# Fitting a minibinder to polyhydroxyalkanoic acid synthase

How can a small protein cover exposed aromatic and aliphatic side chains while accommodating the charged lysines beside them? That is the problem posed by this site on polyhydroxyalkanoic acid synthase from Alphaproteobacteria.

Target sequence: MAKPVSITVSHDLGREGAVARLREGIDRIRDRLGLVKMQLVEERWEGDTLHFGVAALGYTVRGRLDVEQALVRVEMMLPWVLAVFAEKLKIGVQKQGQILLEKPRA

Starting binder: EYTFEYRIPVARVEKPSGLIIDLDVYYDKKKKILLLAKYQKLGDKASYNPLELPVEEEEIESFVEDMRKEAEEYMNQ

The predicted pose of the binder on its target:
Amino acid sequence: MAKPVSITVSHDLGREGAVARLREGIDRIRDRLGLVKMQLVEERWEGDTLHFGVAALGYTVRGRLDVEQALVRVEMMLPWVLAVFAEKLKIGVQKQGQILLEKPRA
Amino acid sequence: EYTFEYRIPVARVEKPSGLIIDLDVYYDKKKKILLLAKYQKLGDKASYNPLELPVEEEEIESFVEDMRKEAEEYMNQ
């Protein structure tokens, strides 16, 4: 019924740096989700793991994000209606994750 | 605010429980935005939920066919 999706995003911020960047970036993520009729409905940190929930199409898409020293792992479960967009979602999350975890440019 | 070029009925799922799900796609060719619209009804409870997806016009037929397959599988469960 639901389709699992796994995404990894590389970074060079270190675990603590990546967690800080993600915590700082939540408001931007929330705003971007709103532009496509999605809503962040769960944000719960447990150590270096973020448990998240996104409301879309009347479903709640739940997942977890694990922060490692050089990598962020995202796992989520897509409802059947959204499963056909899994590949596009993977590409989009990887792009946005790279932007969010990229060091600022001067 | 959209200027939709056309509407594509994608699927209608009906379960023995009385659950009805209608999926429609609208496409705005100028903005290159697909609107996936889900109407759901069970008994007296109904909801309407749209989702916007940045999809190229040439991808629409493939997504619609894939959604039809998923809906057919869901209906048969």

All structures and binding outcomes here are computer predictions, not measurements. Each trial mutates the running best, initially the starting binder. Residues belong to the binder unless marked as the target's.

## Leu23His

What does histidine do in strand 2? Predicted affinity is lower. Leucine rests against target Trp80, whereas the variant cannot be placed reliably, suggesting that a polar ring suits this hydrophobic contact poorly.

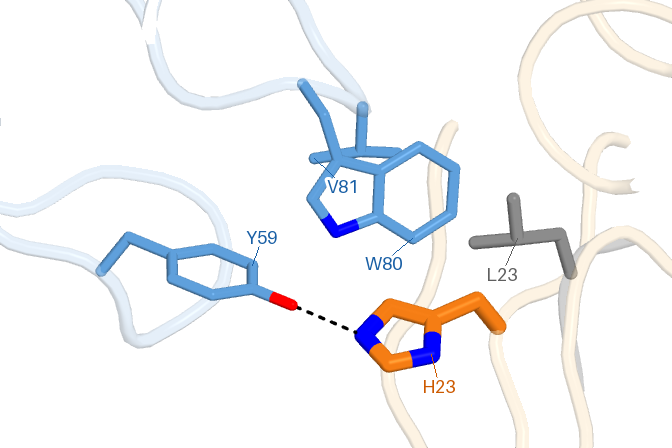
Leu23His, with the old side chain gray, the new one orange, and target Tyr59, Trp80 and Val81 blue. The close-ups each come from a single predicted structure, whose polar contacts are dashed; a bond that most other predictions lack is treated as absent in the text.

## Asp66Ile

Does exchanging a helix acid for isoleucine matter? Predicted affinity hardly moves, and aspartate stays. Both residues contact target Val84, and Phe63 now reaches target Lys88, but the extra hydrocarbon brings no evident benefit.

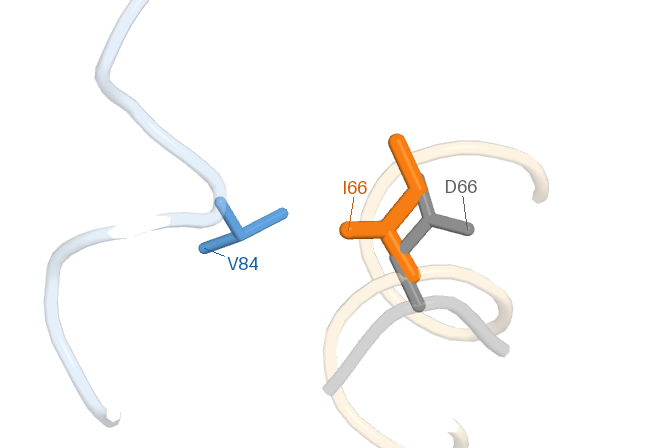
Asp66Ile beside target Val84.

## Glu70Ala

What follows from trimming a helix glutamate to alanine? Predicted affinity is higher, making this the running best. Glutamate only grazes target Trp80 and Val84, while alanine settles against the tryptophan, probably because a methyl group suits the ring better than a long, charged chain. Val55 also gains target Lys88, while Asp66 loses its packing against target Val84.

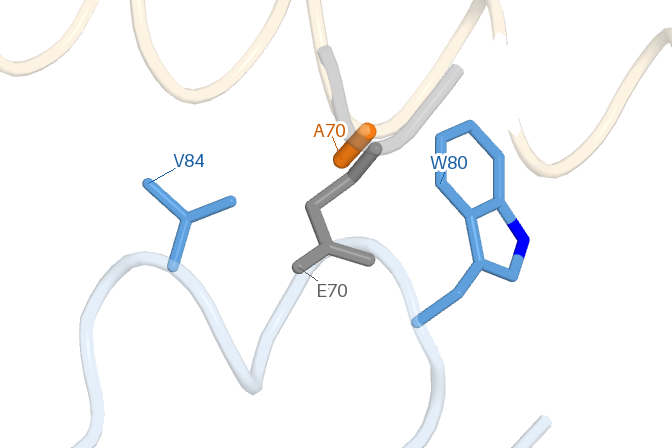
Glu70Ala with target Trp80 and Val84.

## Glu52Thr

How does threonine fare in strand 4? Predicted affinity is far lower. Glu52 forms a backbone-to-backbone hydrogen bond with target Val36 and lies against target Val36 and Lys37; the variant has no dependable placement. Threonine usually suits strands, so its short reach or branching near the backbone may be the difficulty.

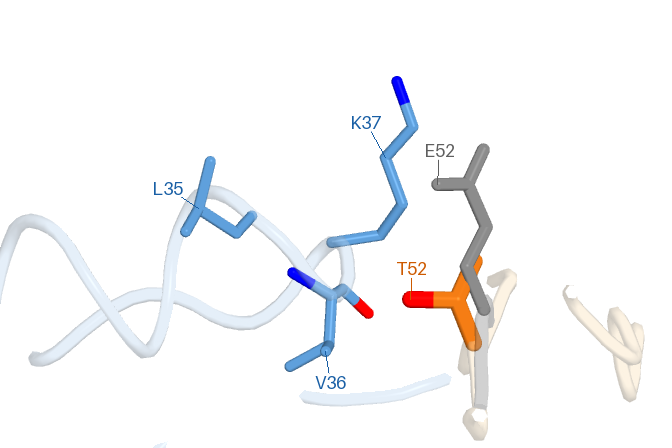
Glu52Thr laid onto the earlier pose, near target Leu35, Val36 and Lys37.

## Val55Trp/Phe63Val/Tyr74Phe

What if the aromatic residues of the loop and helix are rearranged? The result is lower predicted affinity. Trp55 retains target Lys88 and adds target Phe85, Val63 retains that phenylalanine but loses the lysine, and Phe74 still meets target Trp80. Reduced packing at position 63 may contribute, but no mutation is isolated.

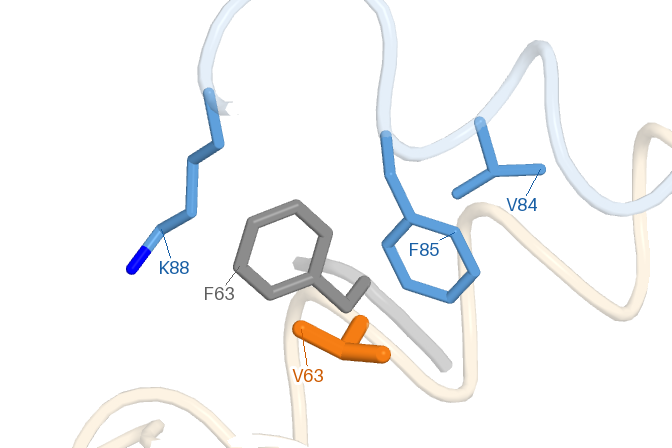
Phe63Val with target Val84, Phe85 and Lys88.

## Ile21Leu/Leu51Gln/Glu59Leu

How do two strand mutations combine with one in the helix? Predicted affinity falls sharply, and no reliable complex emerges. Ile21 has only marginal contact, but Leu51 nestles against target Met38 and Leu57, and Glu59 forms a salt bridge with target Lys88. Making that hydrophobic contact polar or removing the charge could each be costly.

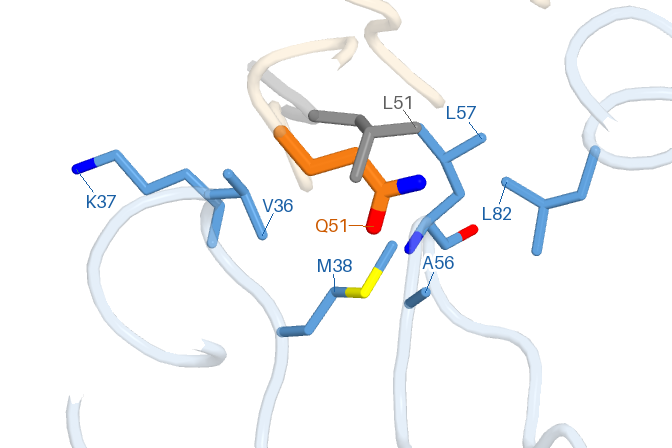
Leu51Gln overlaid on the earlier pose, near target Val36, Met38, Leu57 and Leu82.

## Glu52Leu

What does leucine do in place of this strand 4 acid? It gives higher predicted affinity and joins Ala70 in the running best. The backbone hydrogen bond to target Val36 survives, as does packing against target Val36 and Lys37, and Pro50 now meets that lysine. Leucine plausibly covers the valine and the lysine's hydrocarbon stem better than glutamate or threonine.

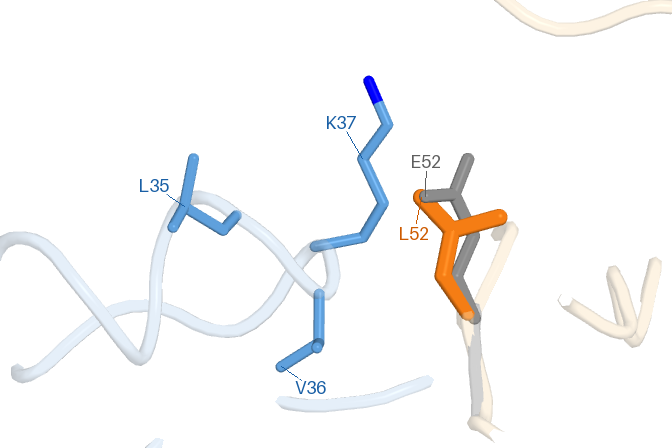
Glu52Leu beside target Leu35, Val36 and Lys37.

## Met67Leu

Can leucine stand in for the helix methionine? Here, predicted affinity is much lower. Met67 touches target Val81 and Val84, and the variant's position on the target is uncertain. With these neighbors, a branched side chain may fit less easily than flexible methionine.

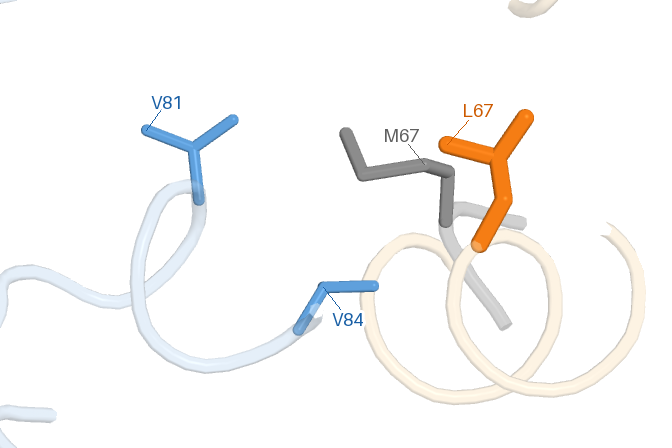
Met67Leu superimposed on the earlier pose, with target Val81 and Val84.

## Val13Ser

What is the effect of serine in strand 1? Predicted affinity drops steeply. Valine merely brushes target Trp80 and serine makes no lasting contact, but Leu23 also loses the tryptophan. Val13 may therefore support the binder surface that receives this ring.

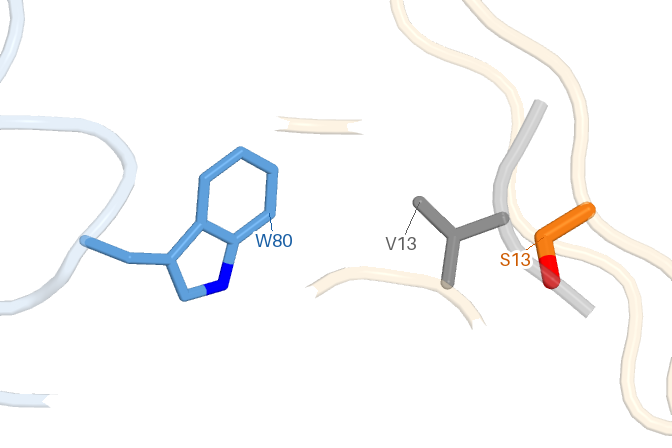
Val13Ser near target Trp80.

## Lys38Arg

Are lysine and arginine interchangeable in strand 3? Predicted affinity is lower with arginine. It preserves the hydrogen bond to target Leu57's backbone and the packing against target Leu57 and Tyr59, even adding a hydrogen bond to the tyrosine. However, Gln77 loses its bond to the backbone of target Met1, which may offset the gain.

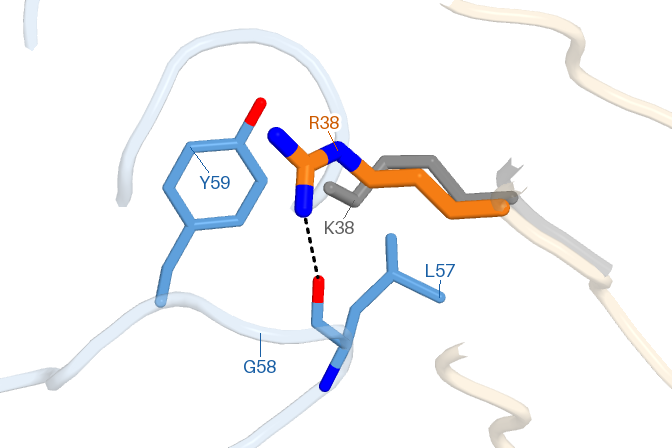
Lys38Arg with target Leu57, Gly58 and Tyr59.

## Asp66Leu/Glu73Trp/Gln77Val

What happens when the helix and tail become more hydrophobic? Predicted affinity is far lower, with no trustworthy pose. Beforehand, Asp66 skims target Val84, Glu73 has no persistent contact, and Gln77 hydrogen-bonds to target Met1's backbone. Valine's side chain cannot make that bond, though any of these mutations could be responsible.

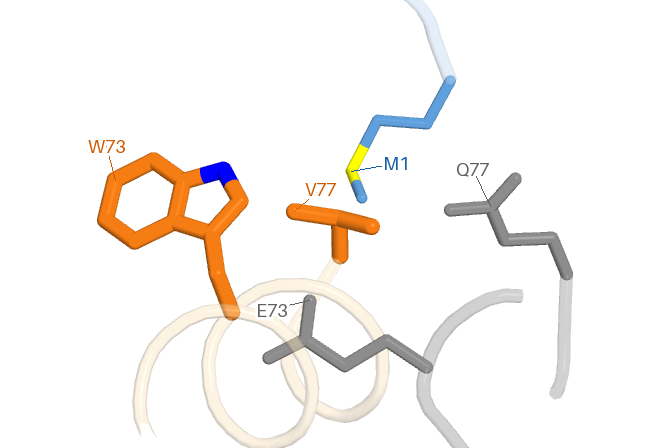
Gln77Val and Glu73Trp laid onto the earlier pose, with target Met1.

## Leu53Tyr

Does an aromatic ring in strand 4 change things? Predicted affinity is about level, so leucine remains. Tyrosine keeps target Phe85 and adds target Lys88, while Phe63 and Gln77 gain packing against target Val84 and Met1, respectively. Extra contacts need not mean stronger predicted binding.

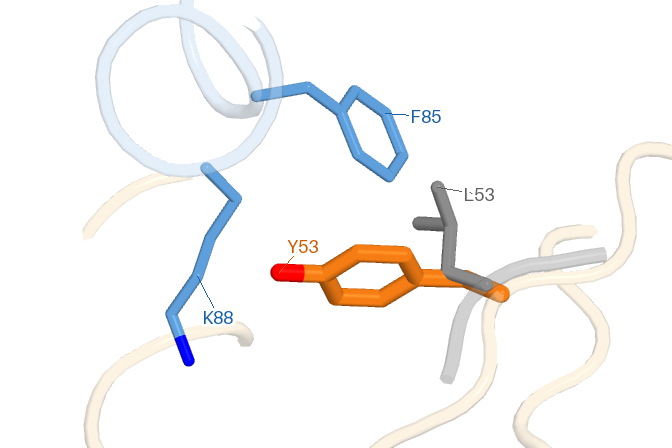
Leu53Tyr beside target Phe85 and Lys88.

## Glu1Gly/Phe63Ile/Met67Leu

What comes of changing the first residue and two helix neighbors together? Predicted affinity is higher, and all three mutations enter the running best. Position 1 has no stable target contact either way, Ile63 keeps target Phe85, and position 67 trades target Val81 for Phe85 while retaining Val84. Gln77 gains packing against target Met1.

Since Met67Leu alone fares badly, its effect depends on context. The smaller Ile63, one helical turn away, may make room for leucine, although a role for Gly1 cannot be excluded.

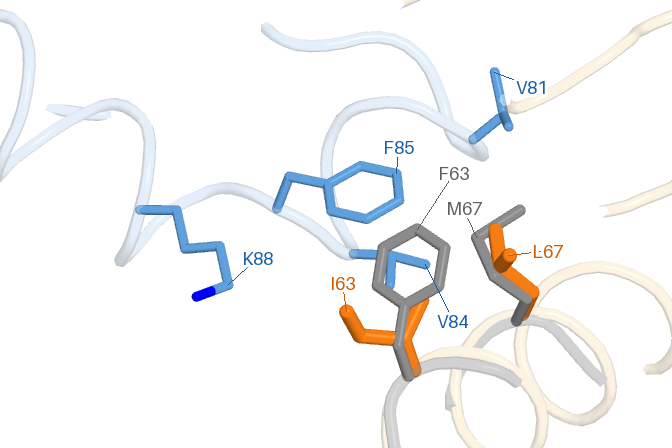
Met67Leu and Phe63Ile with target Val81, Val84, Phe85 and Lys88.

## Leu36Phe/Lys38Arg/Leu53Pro

How do strands 3 and 4 take these mutations? Predicted affinity is much lower, and the binder shifts. Position 36 exchanges target Leu57 for Val81, Arg38 loses steady contact, and Pro53 leaves target Phe85. Although Leu52 picks up that phenylalanine, Leu23, Asn49 and Leu51 each lose a partner. Proline, lacking a backbone hydrogen-bond donor, may distort the strand, but its share is unknown.

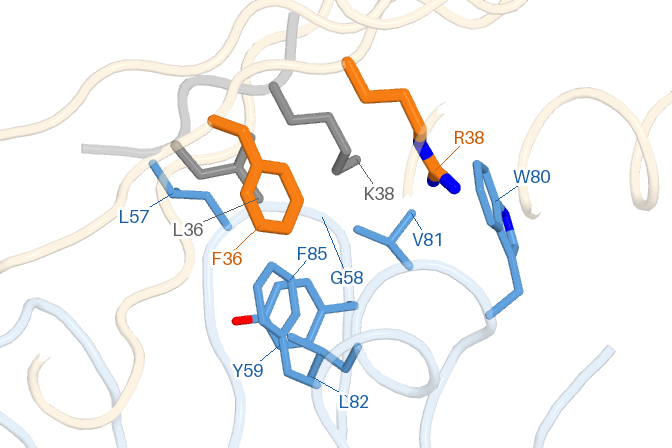
Leu36Phe and Lys38Arg near target Leu57, Tyr59, Val81 and Phe85.

## Ile21Phe/Ala70Val/Ala71Trp

What does added bulk do in strand 2 and the helix? Far lower predicted affinity results. Val70 and Trp71 still touch target Trp80, with valine adding target Val84, but Phe21 finds no steady partner. Leu23 loses target Trp80 and Gln77 loses target Met1, suggesting that crowding around the tryptophan displaces other contacts.

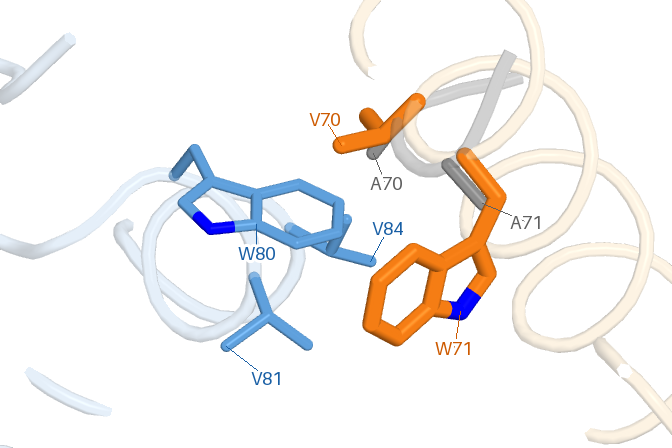
Ala70Val and Ala71Trp with target Trp80, Val81 and Val84.

## Asn49Ser

Does a shorter polar residue in strand 4 make a difference? Predicted affinity is essentially unchanged, and asparagine is kept. Serine holds target Leu57 but lets go of target Gly58, and Gln77 stops packing against target Met1; neither loss appears important.

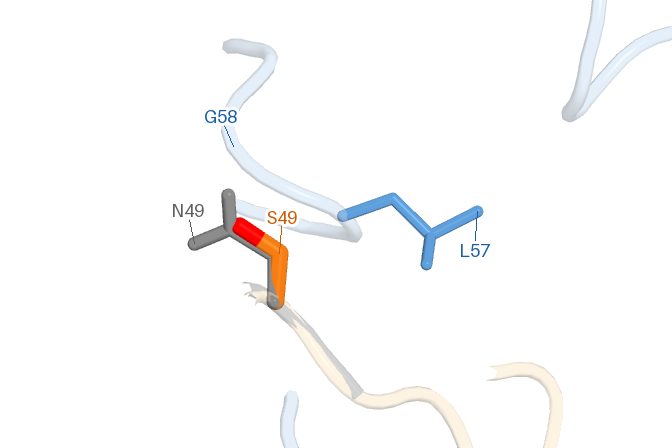
Asn49Ser beside target Leu57 and Gly58.

## Tyr74Glu

How does an acid compare with tyrosine late in the helix? The two have similar predicted affinity, so tyrosine stays. Glutamate still lies against target Trp80 and adds a hydrogen bond to target Met1's backbone, while Val13 gains packing on the tryptophan. These gains may compensate for the missing ring.

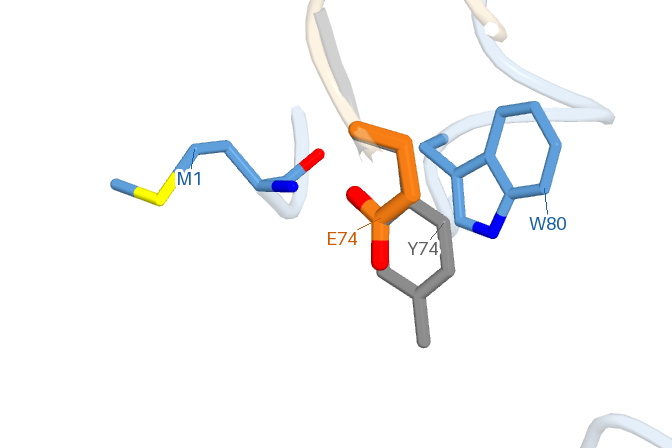
Tyr74Glu with target Met1 and Trp80.

## Asn49Gln

What does lengthening the strand 4 amide do? Predicted affinity holds roughly steady, leaving the running best as it is. Both amides contact target Leu57 and Gly58, although Gln77 loses its packing against target Met1. Position 49 seems tolerant of polar side chains of different lengths.

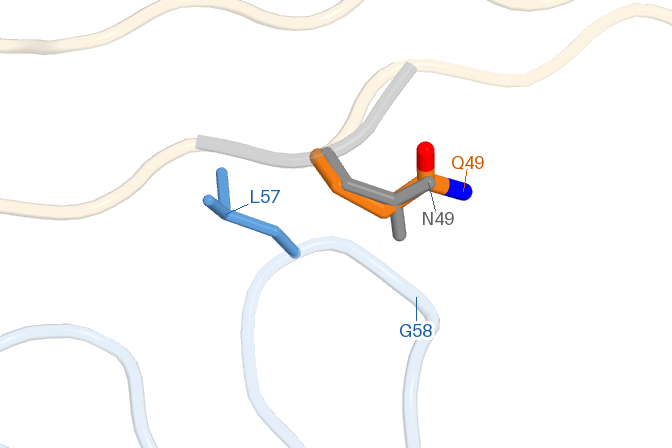
Asn49Gln beside target Leu57 and Gly58.

## What this target wants from a binder

The overall best carries Glu1Gly/Glu52Leu/Phe63Ile/Met67Leu/Glu70Ala. Its predicted affinity is far higher than the starting binder's, and its interface is modelled with confidence.

Final sequence: GYTFEYRIPVARVEKPSGLIIDLDVYYDKKKKILLLAKYQKLGDKASYNPLLLPVEEEEIESIVEDLRKAAEEYMNQ

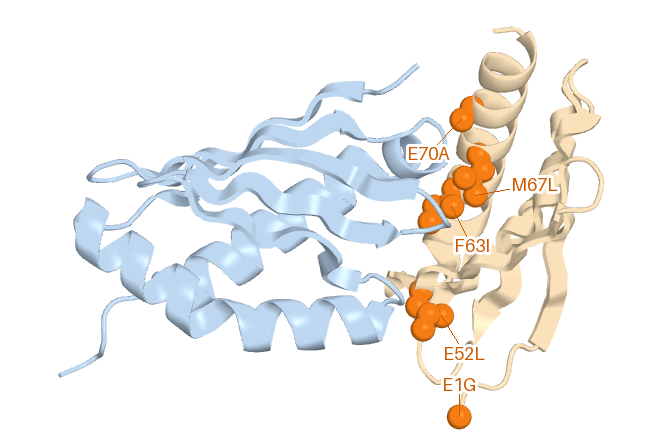
The final complex, with the target pale blue, the binder pale orange, and side chains that differ from the start as orange spheres.

The predictions favor closely fitted hydrophobic surfaces. Target Trp80 is received by Leu23, small alanines at 70 and 71, and the more tolerant position 74, with apparent support from Val13. Target Phe85 meets Leu36, Leu53, Ile63 and Leu67; tyrosine is accepted at 53, while 63 and 67 seem best chosen together. Leu51 covers target Met38 and Leu57, and leucine is preferred at 52, where the backbone pairs with target Val36. The best design also keeps two polar links, from Lys38 to target Leu57's backbone and from Glu59 to target Lys88.

The predictions disfavor the polar replacements tried at 13 and 23, threonine at 52, arginine at 38, and Met67Leu alone. Less certainly, because the mutations come in groups, they argue against crowding target Trp80, putting proline in strand 4, or stripping the polar side chains from positions 59 and 77.